# Tuning an antibody Fv against a HicA family toxin

Target, a bacterial HicA family addiction module toxin (possibly one domain of it): MTQLPLLSGREIIKTLARAGYYEVRQRGSHIRLRHKTRRPVTVPNYPTVSRGLLSKILRETEITVAEFADLL

Starting Fv: VH: QVQLVQSGAEVKKPGASVKVSCKASGYDFIDSRMHWVRQAPGQGLEWMGYIWVIDGDINYHQNFKDRVTMTRDTSISTAYMELSRLRSDDTAVYYCARAYYIPGRGLQFHPWGQGTTVTVSS VL: DIVMSQSPSSLSASVGDRVTITCKSSQSVFNINFNVNRLAWYQQKPGKSPKLLIYWASSRASGVPDRFSGSGSGTDFTLTISSLQPEDFATYYCQQYLNSYTFGQGTKLEIK

Here is the predicted structure of the unmutated complex.
């Protein structure tokens, strides 16, 4: 059974930056990221982001779990 | 075309340092990790570490952690590996290799640089 | 570190032969969280840098001929060359990339 890691919002943003996302603004704890060709996404800068929320972020960005693992 | 071109061969004395450069062309330099691997004469491949080009994060093999420094300069698409306190058993060919993810195809370790021979002798 | 042991250390074969090289790891290289084996195979010719052949234990890298295949999982892995060509005489390395990056000692494939 493949299980997503528990990561902070900052770790997720850093990993998405390795995939070509970049920060465009922050409102409160929420950071908006854009990509040249992929859908934008918002990541909450929490100390721990739930696996469910990370899964939603990966779905919105169209990054597979295997792809994400290679970017960590 | 995608390629990595490394700096030329070096001859060093024990106790010295060496800094090997690896210049990337033909791809977006920030989209990858740069790995460093060495090969002593007649021996197999030994992984030394990597650097994430975009953020500068490193991961060093324990055997090199206190002697190696990996850096990059994104303005000239160049990665560097510096090994200090050289010993004769550091004589080897040093390679850089790009690792990047191709969606649907997985992690690719391509290309490799041509190698840089470092000879450490008294 | 995960120790990678290759067998055999050297091998003599003729053009057209089917050859098999094995690689054992001291620990599983299967990443249960991402459901992949983090195992690669490389080819290296004298004086040249290594060339990636196989990643994720069984996936062929771009431009690698169909005669190269990888199999196995966990701790036991195999590289097979189904019909040996003159350009295939080289040294072959397995590599694990689960948590560090260690290579097997190599298998030298020589012309008989």
């Amino acid at each position: 059974m493949t299980q997503l890691p528990l990561l902070s919002g900052r770790e997720i943003i850093k990993t998405l930056a390795r995939a070509g996302y970049y920060e465009v603004r922050q409102r409160g704890s929420h950071i908006r990221l854009r990509h040249k060709t992929r859908r934008p996404v918002t990541v909450p800068n929490y100390p721990t982001v739930s696996r469910g929320l990370l899964s939603k972020i990966l779905r919105e960005t169209e990054i597979t779990v295997a792809e994400f693992a290679d970017l960590l | 075309q995608v390629q990595l071109v490394q700096s030329g061969a070096e001859v060093k004395k024990p106790g010295a340092s060496v800094k090997v450069s690896c210049k990337a062309s033909g791809y977006d330099f920030i989209d990858s990790r740069m790995h460093w691997v060495r090969q002593a004469p007649g021996q197999g491949l030994e992984w030394m570490g990597y650097i994430w080009v975009i953020d500068g994060d490193i991961n060093y093999h324990q055997n090199f952690k206190d002697r190696v420094t990996m850096t990059r300069d994104t303005s000239i698409s160049t990665a560097y590996m510096e090994l200090s306190r050289l010993r004769s058993d550091d004589t080897a060919v040093y390679y850089c290799a790009r690792a990047y993810y191709i969606p649907g195809r997985g992690l690719q370790f391509h290309p490799w640089g041509q190698g840089t021979t470092v000879t450490v002798s008294s | 570190d995960i120790v990678m042991s290759q067998s055999p250390s050297s091998l003599s074969a003729s053009v057209g032969d089917r050859v098999t090289i094995t690689c054992k790891s001291s620990q599983s290289v299967f990443n249960i969280n991402f459901n992949v084996n983090r195992l690669a195979w490389y080819q290296q010719k004298p004086g040249k840098s290594p060339k990636l052949l196989i990643y994720w234990a069984s996936s062929r890298a771009s431009g690698v001929p169909d005669r190269f295949s990888g199999s196995g999982s966990g701790t036991d892995f195999t590289l097979t060359i189904s019909s040996l060509q003159p350009e295939d005489f080289a040294t072959y390395y397995c590599q694990q990339y689960l948590n560090s990056y260690t290579f097997g000692q190599g298998t030298k494939l020589e012309i008989k």

Binder residues carry H: (heavy) or L: (light), and unprefixed residues are the target's. Numbering is sequential along each chain, without an antibody scheme. All structures and outcomes here were predicted, not measured.

The site spanned two target helices and nearby loops. On one helix, Lys14 and Arg18 faced H:Asp55 and H:Asp57, with H:Trp52 lying against Arg18 and reaching Leu71 on the C-terminal helix. There, H:Tyr101 met Glu67, while H:Leu107 and L:Arg38 met Asp70. L:Phe34 covered a hydrophobic patch alongside.

Each variant was built on the running best, and substitutions were carried forward only when it was beaten.

## 1. H:p.Asp55Trp, H:p.Asp57Tyr

This pair was flagged as down in predicted affinity against the starting design. Both aspartates had formed salt bridges with Arg18, and H:Asp57 another with Lys14. The variant could not be placed reliably, but neutral aromatics probably suited this basic patch poorly.

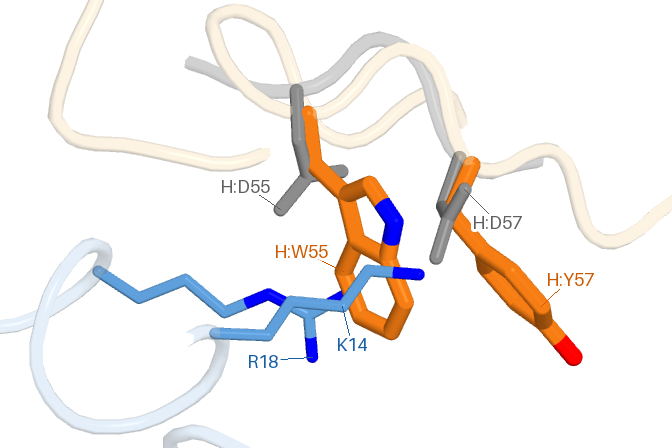
H:p.Asp55Trp and H:p.Asp57Tyr overlaid on the earlier pose, with old side chains gray, new ones orange, and target Lys14 and Arg18 blue. In every panel, a dashed line is a polar contact in that particular model; the text counts only contacts that most of the models share.

## 2. H:p.Asp31Gln, H:p.Val53Ile

What these substitutions did, basically, was boost predicted binding greatly, making a new running best. H:Asp31 had lacked a stable contact, whereas H:Gln31 hydrogen-bonded to the Gly20 backbone. Neither residue at H:53 engaged the target. The longer side chain, able to donate a hydrogen bond, was the likelier cause, though it was not tested alone.

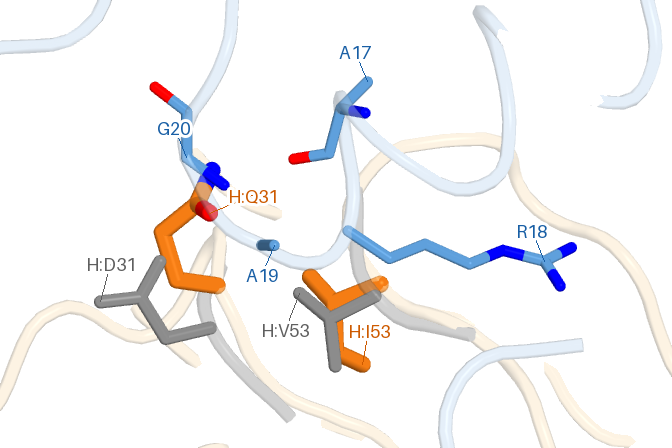
H:p.Asp31Gln and H:p.Val53Ile beside Ala17, Arg18, Ala19 and Gly20.

## 3. H:p.Trp52Phe, L:p.Tyr97Lys

Under these substitutions, the interface was predicted to weaken. H:Phe52 still lay against Arg18 and Leu71 and added Leu72, while L:Lys97 gave up a marginal contact with Asp70. Despite some new packing elsewhere, Glu67 lost its hydrogen bonds to H:Tyr101 and the H:Arg105 backbone, so the cost may have been indirect.

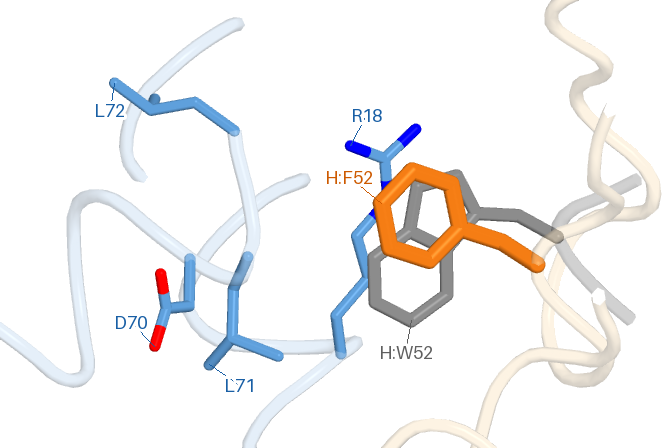
H:p.Trp52Phe with Arg18, Asp70, Leu71 and Leu72.

## 4. H:p.Asp57Pro, H:p.Tyr101Gly, L:p.Phe34Arg, L:p.Asn35Tyr

My read on this set: a large predicted loss in affinity. It removed the H:Asp57 salt bridges, the H:Tyr101 ring against Ala19, Glu67 and Leu71, and the hydrophobic packing of L:Phe34. L:Asn35 had only grazed Thr2. No dependable pose emerged, and the blame could not be divided.

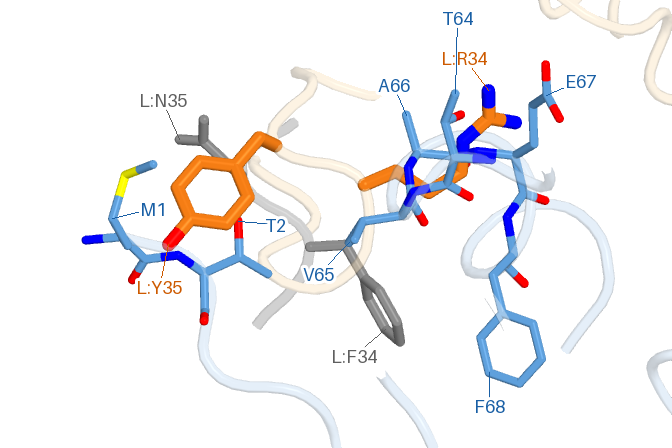
L:p.Phe34Arg and L:p.Asn35Tyr overlaid on the earlier pose, near Met1, Thr2, Val65 and Phe68.

## 5. H:p.Trp52Tyr, L:p.Trp56Met

This pair versus the running best in predicted binding: a large advantage to the running best. H:Tyr52 kept its packing and added hydrogen bonds to the target's C-terminal backbone. However, L:Met56 replaced neither the indole's packing against Ala66 and Glu67 nor its hydrogen bond to Asp70. Glu67 also lost the same bonds as in variant 3. Those losses apparently outweighed the gains.

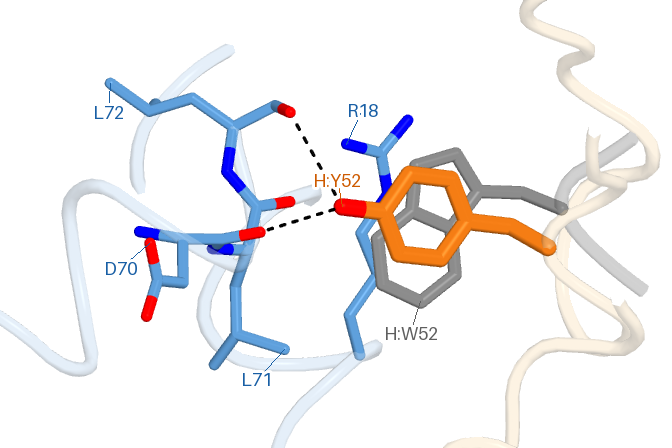
H:p.Trp52Tyr with Arg18, Asp70, Leu71 and Leu72.

## 6. H:p.Arg33Gly, H:p.Tyr101Pro, H:p.Ile102Phe, L:p.Arg38Gly

On evaluation, this variant was predicted to bind far more weakly than the running best. H:Arg33 and H:Ile102 had been peripheral, but H:Tyr101 had hydrogen-bonded to Glu67 and L:Arg38 had paired with Asp70. Taking partners from both acids plausibly hurt, although the new pose was too uncertain to interpret.

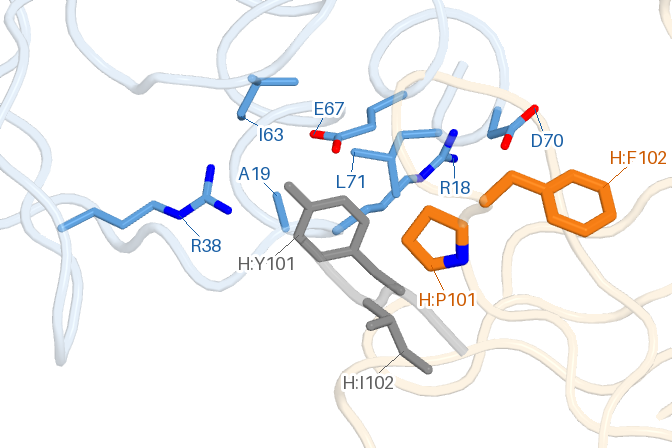
H:p.Tyr101Pro and H:p.Ile102Phe overlaid on the earlier pose, near Ala19, Glu67, Asp70 and Leu71.

## 7. H:p.Gly56Leu, H:p.Arg105Lys

This pair was flagged as up in predicted affinity and was carried forward. H:56 made no lasting target contact before or after. H:Lys105 lost the arginine's backbone hydrogen bond to Glu67 and merely brushed Glu67 and Asp70. The contacts did not explain the gain.

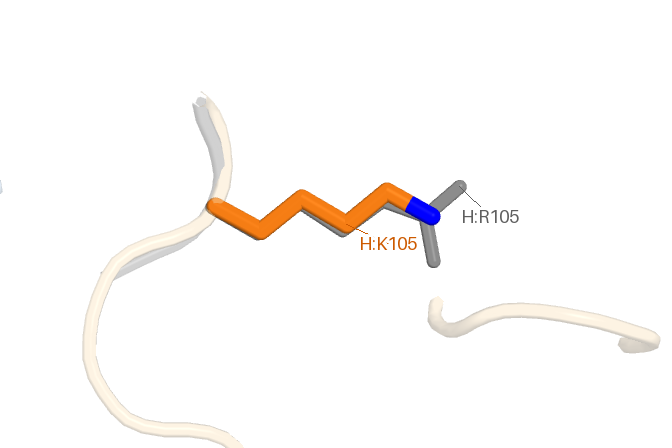
H:p.Arg105Lys, with no target residue near enough to draw.

## 8. H:p.His110Gly, L:p.Asn33Arg, L:p.Leu98Tyr, L:p.Tyr101Arg

Basically, this set boosted predicted binding, and it became the running best. L:Asn33 had skimmed the target's N-terminus, whereas L:Arg33 hydrogen-bonded to the Gln3 backbone through both main chain and side chain and rested on Pro5. The other three positions had no stable contacts, so the arginine was the likeliest contributor, though unproven. The gain came despite like-charged Arg51 nearby, and despite H:Tyr101 losing a hydrogen bond to target Arg38 and L:Phe34 losing Phe68.

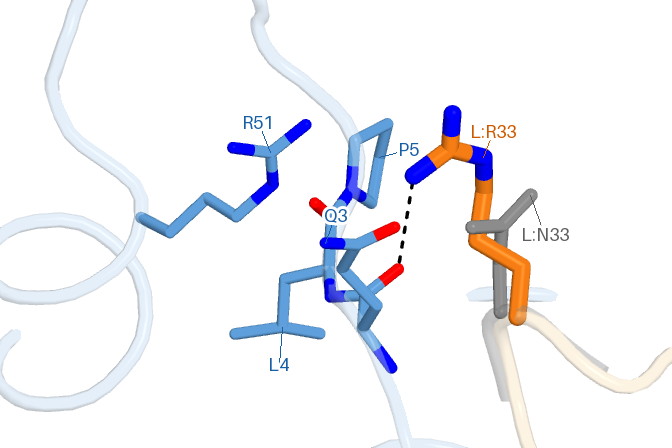
L:p.Asn33Arg with Gln3, Leu4, Pro5 and Arg51.

## 9. H:p.Leu107Tyr, H:p.Gly110Glu, L:p.Arg33Lys, L:p.Arg38Met

Under these substitutions, the modelled interface became much weaker. L:Met38 lost the Asp70 salt bridge, and H:Tyr107 still touched Asp70 but lost the backbone bond to it and the packing against Leu71. L:Lys33 kept the charge without the Gln3 bonds, suggesting that charge alone was insufficient there. H:110 stayed out of contact.

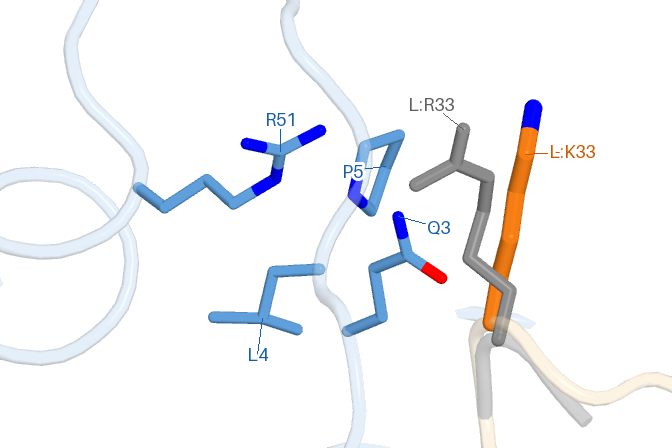
L:p.Arg33Lys with Gln3, Leu4, Pro5 and Arg51.

## 10. H:p.Gln31Met, H:p.Gly106Met, L:p.Phe34Leu, L:p.Arg38Thr

My read here: a large drop in expected affinity. L:Leu34 hardly reached the patch that phenylalanine had covered, and L:Thr38 lost Ala69 and the Asp70 salt bridge. H:Met31 traded its Gly20 hydrogen bond for packing, and H:Met106 settled against Asp70. The added nonpolar contact seemingly could not compensate.

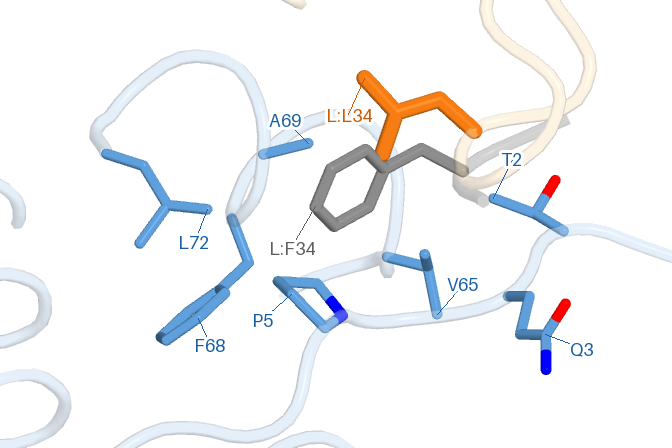
L:p.Phe34Leu near Pro5, Val65, Ala69 and Leu72.

## 11. H:p.Trp52Tyr, H:p.Pro103Ala

Comparing predicted binding for this pair, the advantage went to the running best. H:Tyr52 kept Arg18 but exchanged packing on Leu71 for a hydrogen bond to its backbone. H:Ala103 only grazed target Arg38, where proline had packed. Reduced nonpolar contact at either position could have been responsible.

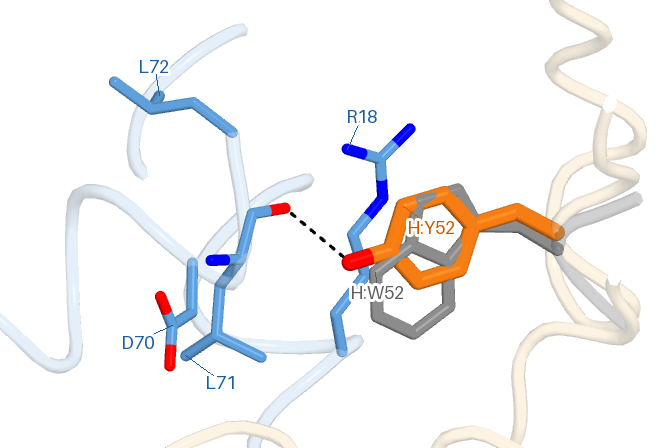
H:p.Trp52Tyr beside Arg18, Asp70, Leu71 and Leu72.

## 12. H:p.Trp52Arg, L:p.Phe34Asn

Once evaluated, this variant was expected to bind much more weakly than the running best. The two aromatics had covered Arg18, Leu71 and the hydrophobic patch, and their polar replacements yielded no trustworthy pose. Lost packing was the probable cause, perhaps compounded by repulsion between H:Arg52 and Arg18.

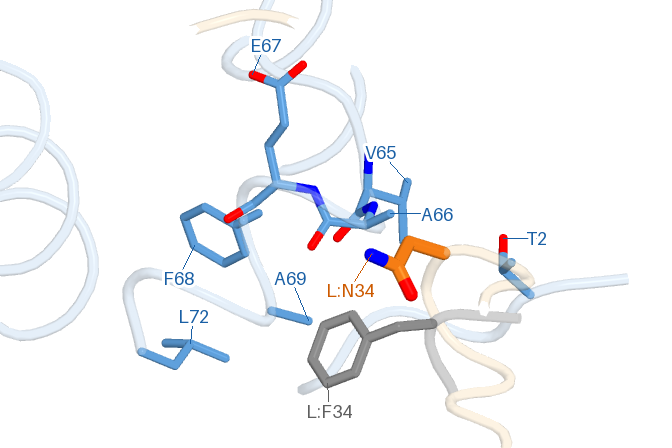
L:p.Phe34Asn overlaid on the earlier pose, near Val65, Phe68, Ala69 and Leu72.

## 13. H:p.Gly106Ala, H:p.Leu107Asn

Predicted affinity was flagged as down for this pair. H:Asn107 retained the backbone bond to Asp70 but lost leucine's packing against Asp70 and Leu71, suggesting that the nonpolar side chain mattered. H:106 remained marginal. Further off, H:Gln31 exchanged its Gly20 hydrogen bond for packing.

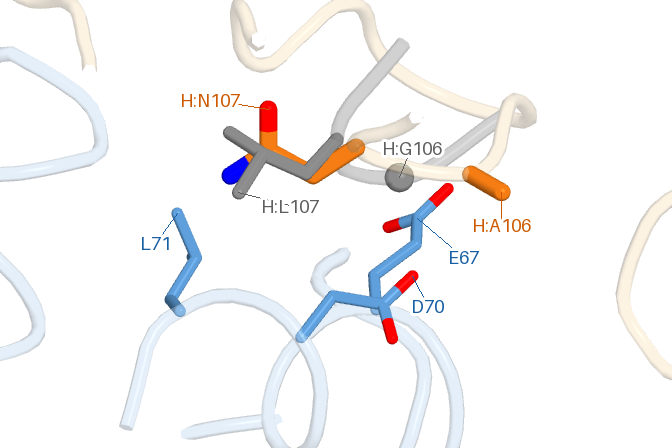
H:p.Leu107Asn and H:p.Gly106Ala with Glu67, Asp70 and Leu71.

## 14. H:p.Asp57Tyr, H:p.Gly106Arg

What this pair did, basically, was reduce predicted binding. H:Tyr57 gave up the salt bridges to Lys14 and Arg18, echoing variant 1. H:Arg106, like glycine, only skimmed Glu67 and Asp70, while H:Gly104 and H:Leu107 lost their backbone bonds to those acids. Lost charge pairing and a disturbed loop may both have contributed.

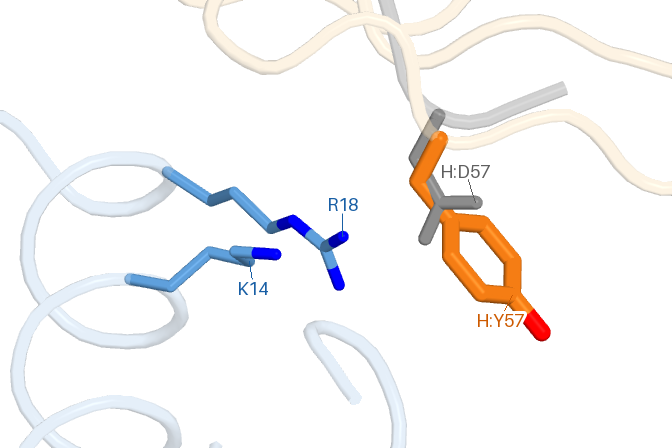
H:p.Asp57Tyr with Lys14 and Arg18.

## 15. L:p.Arg33Asn, L:p.Phe34Ile

Under this pair, the computed interface became weaker. Returning to L:Asn33 removed the Gln3 bonds and Pro5 packing. L:Ile34 held Val65 and Ala69 but missed Pro5 and Leu72, suggesting that a smaller hydrophobic side chain could not span the patch.

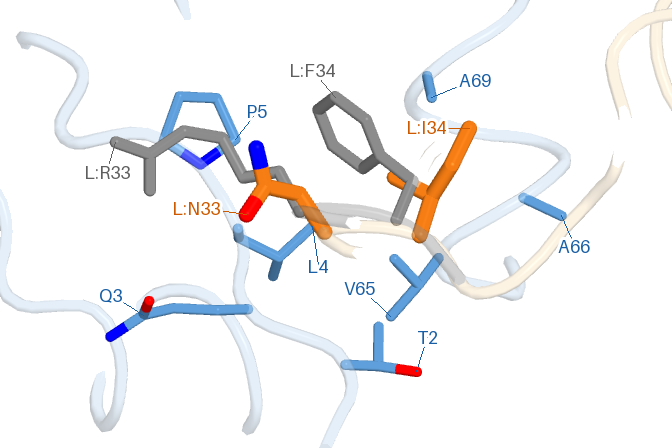
L:p.Phe34Ile and L:p.Arg33Asn near Gln3, Pro5, Val65 and Ala69.

## 16. H:p.Trp52Asp, H:p.Gly104Tyr

My read on this pair: a predicted loss in affinity. H:Asp52 gained a salt bridge with Arg18 but lost Leu71, and H:Arg33 now lay near like-charged Arg18. H:Tyr104 kept the backbone bond to Glu67 and added a hydrogen bond to Glu62. The new polar contacts apparently did not make up for the indole.

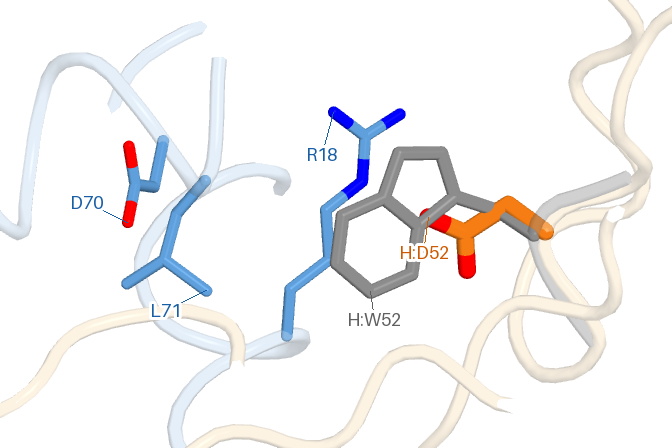
H:p.Trp52Asp with Arg18, Asp70 and Leu71.

## The resulting design and what the target wants

Variant 8 was the overall best, with far better predicted binding than the start. It combined the substitutions of variants 2, 7 and 8.

Final Fv: VH: QVQLVQSGAEVKKPGASVKVSCKASGYDFIQSRMHWVRQAPGQGLEWMGYIWIIDLDINYHQNFKDRVTMTRDTSISTAYMELSRLRSDDTAVYYCARAYYIPGKGLQFGPWGQGTTVTVSS VL: DIVMSQSPSSLSASVGDRVTITCKSSQSVFNIRFNVNRLAWYQQKPGKSPKLLIYWASSRASGVPDRFSGSGSGTDFTLTISSLQPEDFATYYCQQYYNSRTFGQGTKLEIK

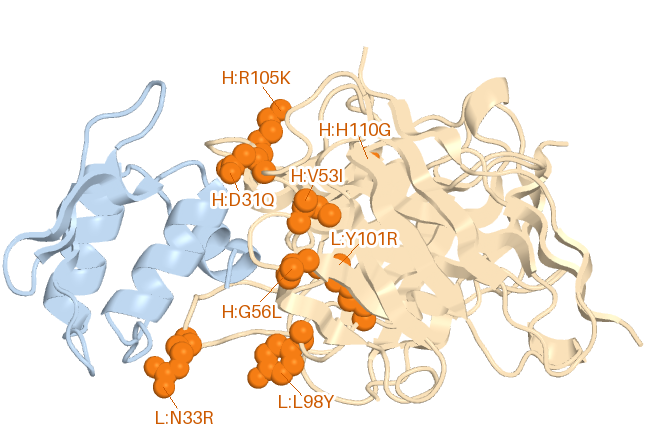
The final complex, with the target pale blue, the binder pale orange and side chains differing from the start as orange spheres.

Substitutions always came in groups, so preferences at single positions remain inferences. The predictions favored complementary charges: aspartates at H:55 and H:57 facing Lys14 and Arg18, and L:Arg38 facing Asp70. They also favored broad packing, with H:Trp52 across Arg18 and Leu71, L:Phe34 over Pro5, Val65, Ala69 and Leu72, and H:Leu107 against Asp70 and Leu71. H:Tyr101 and L:Trp56 supplied rings that also hydrogen-bonded to Glu67 and Asp70, respectively. At the edges, the long hydrogen-bond donors H:Gln31 and L:Arg33 reached the target's backbone.

The predictions argued against neutralizing the salt bridges, shrinking the aromatics, or trading their packing for extra polar contacts.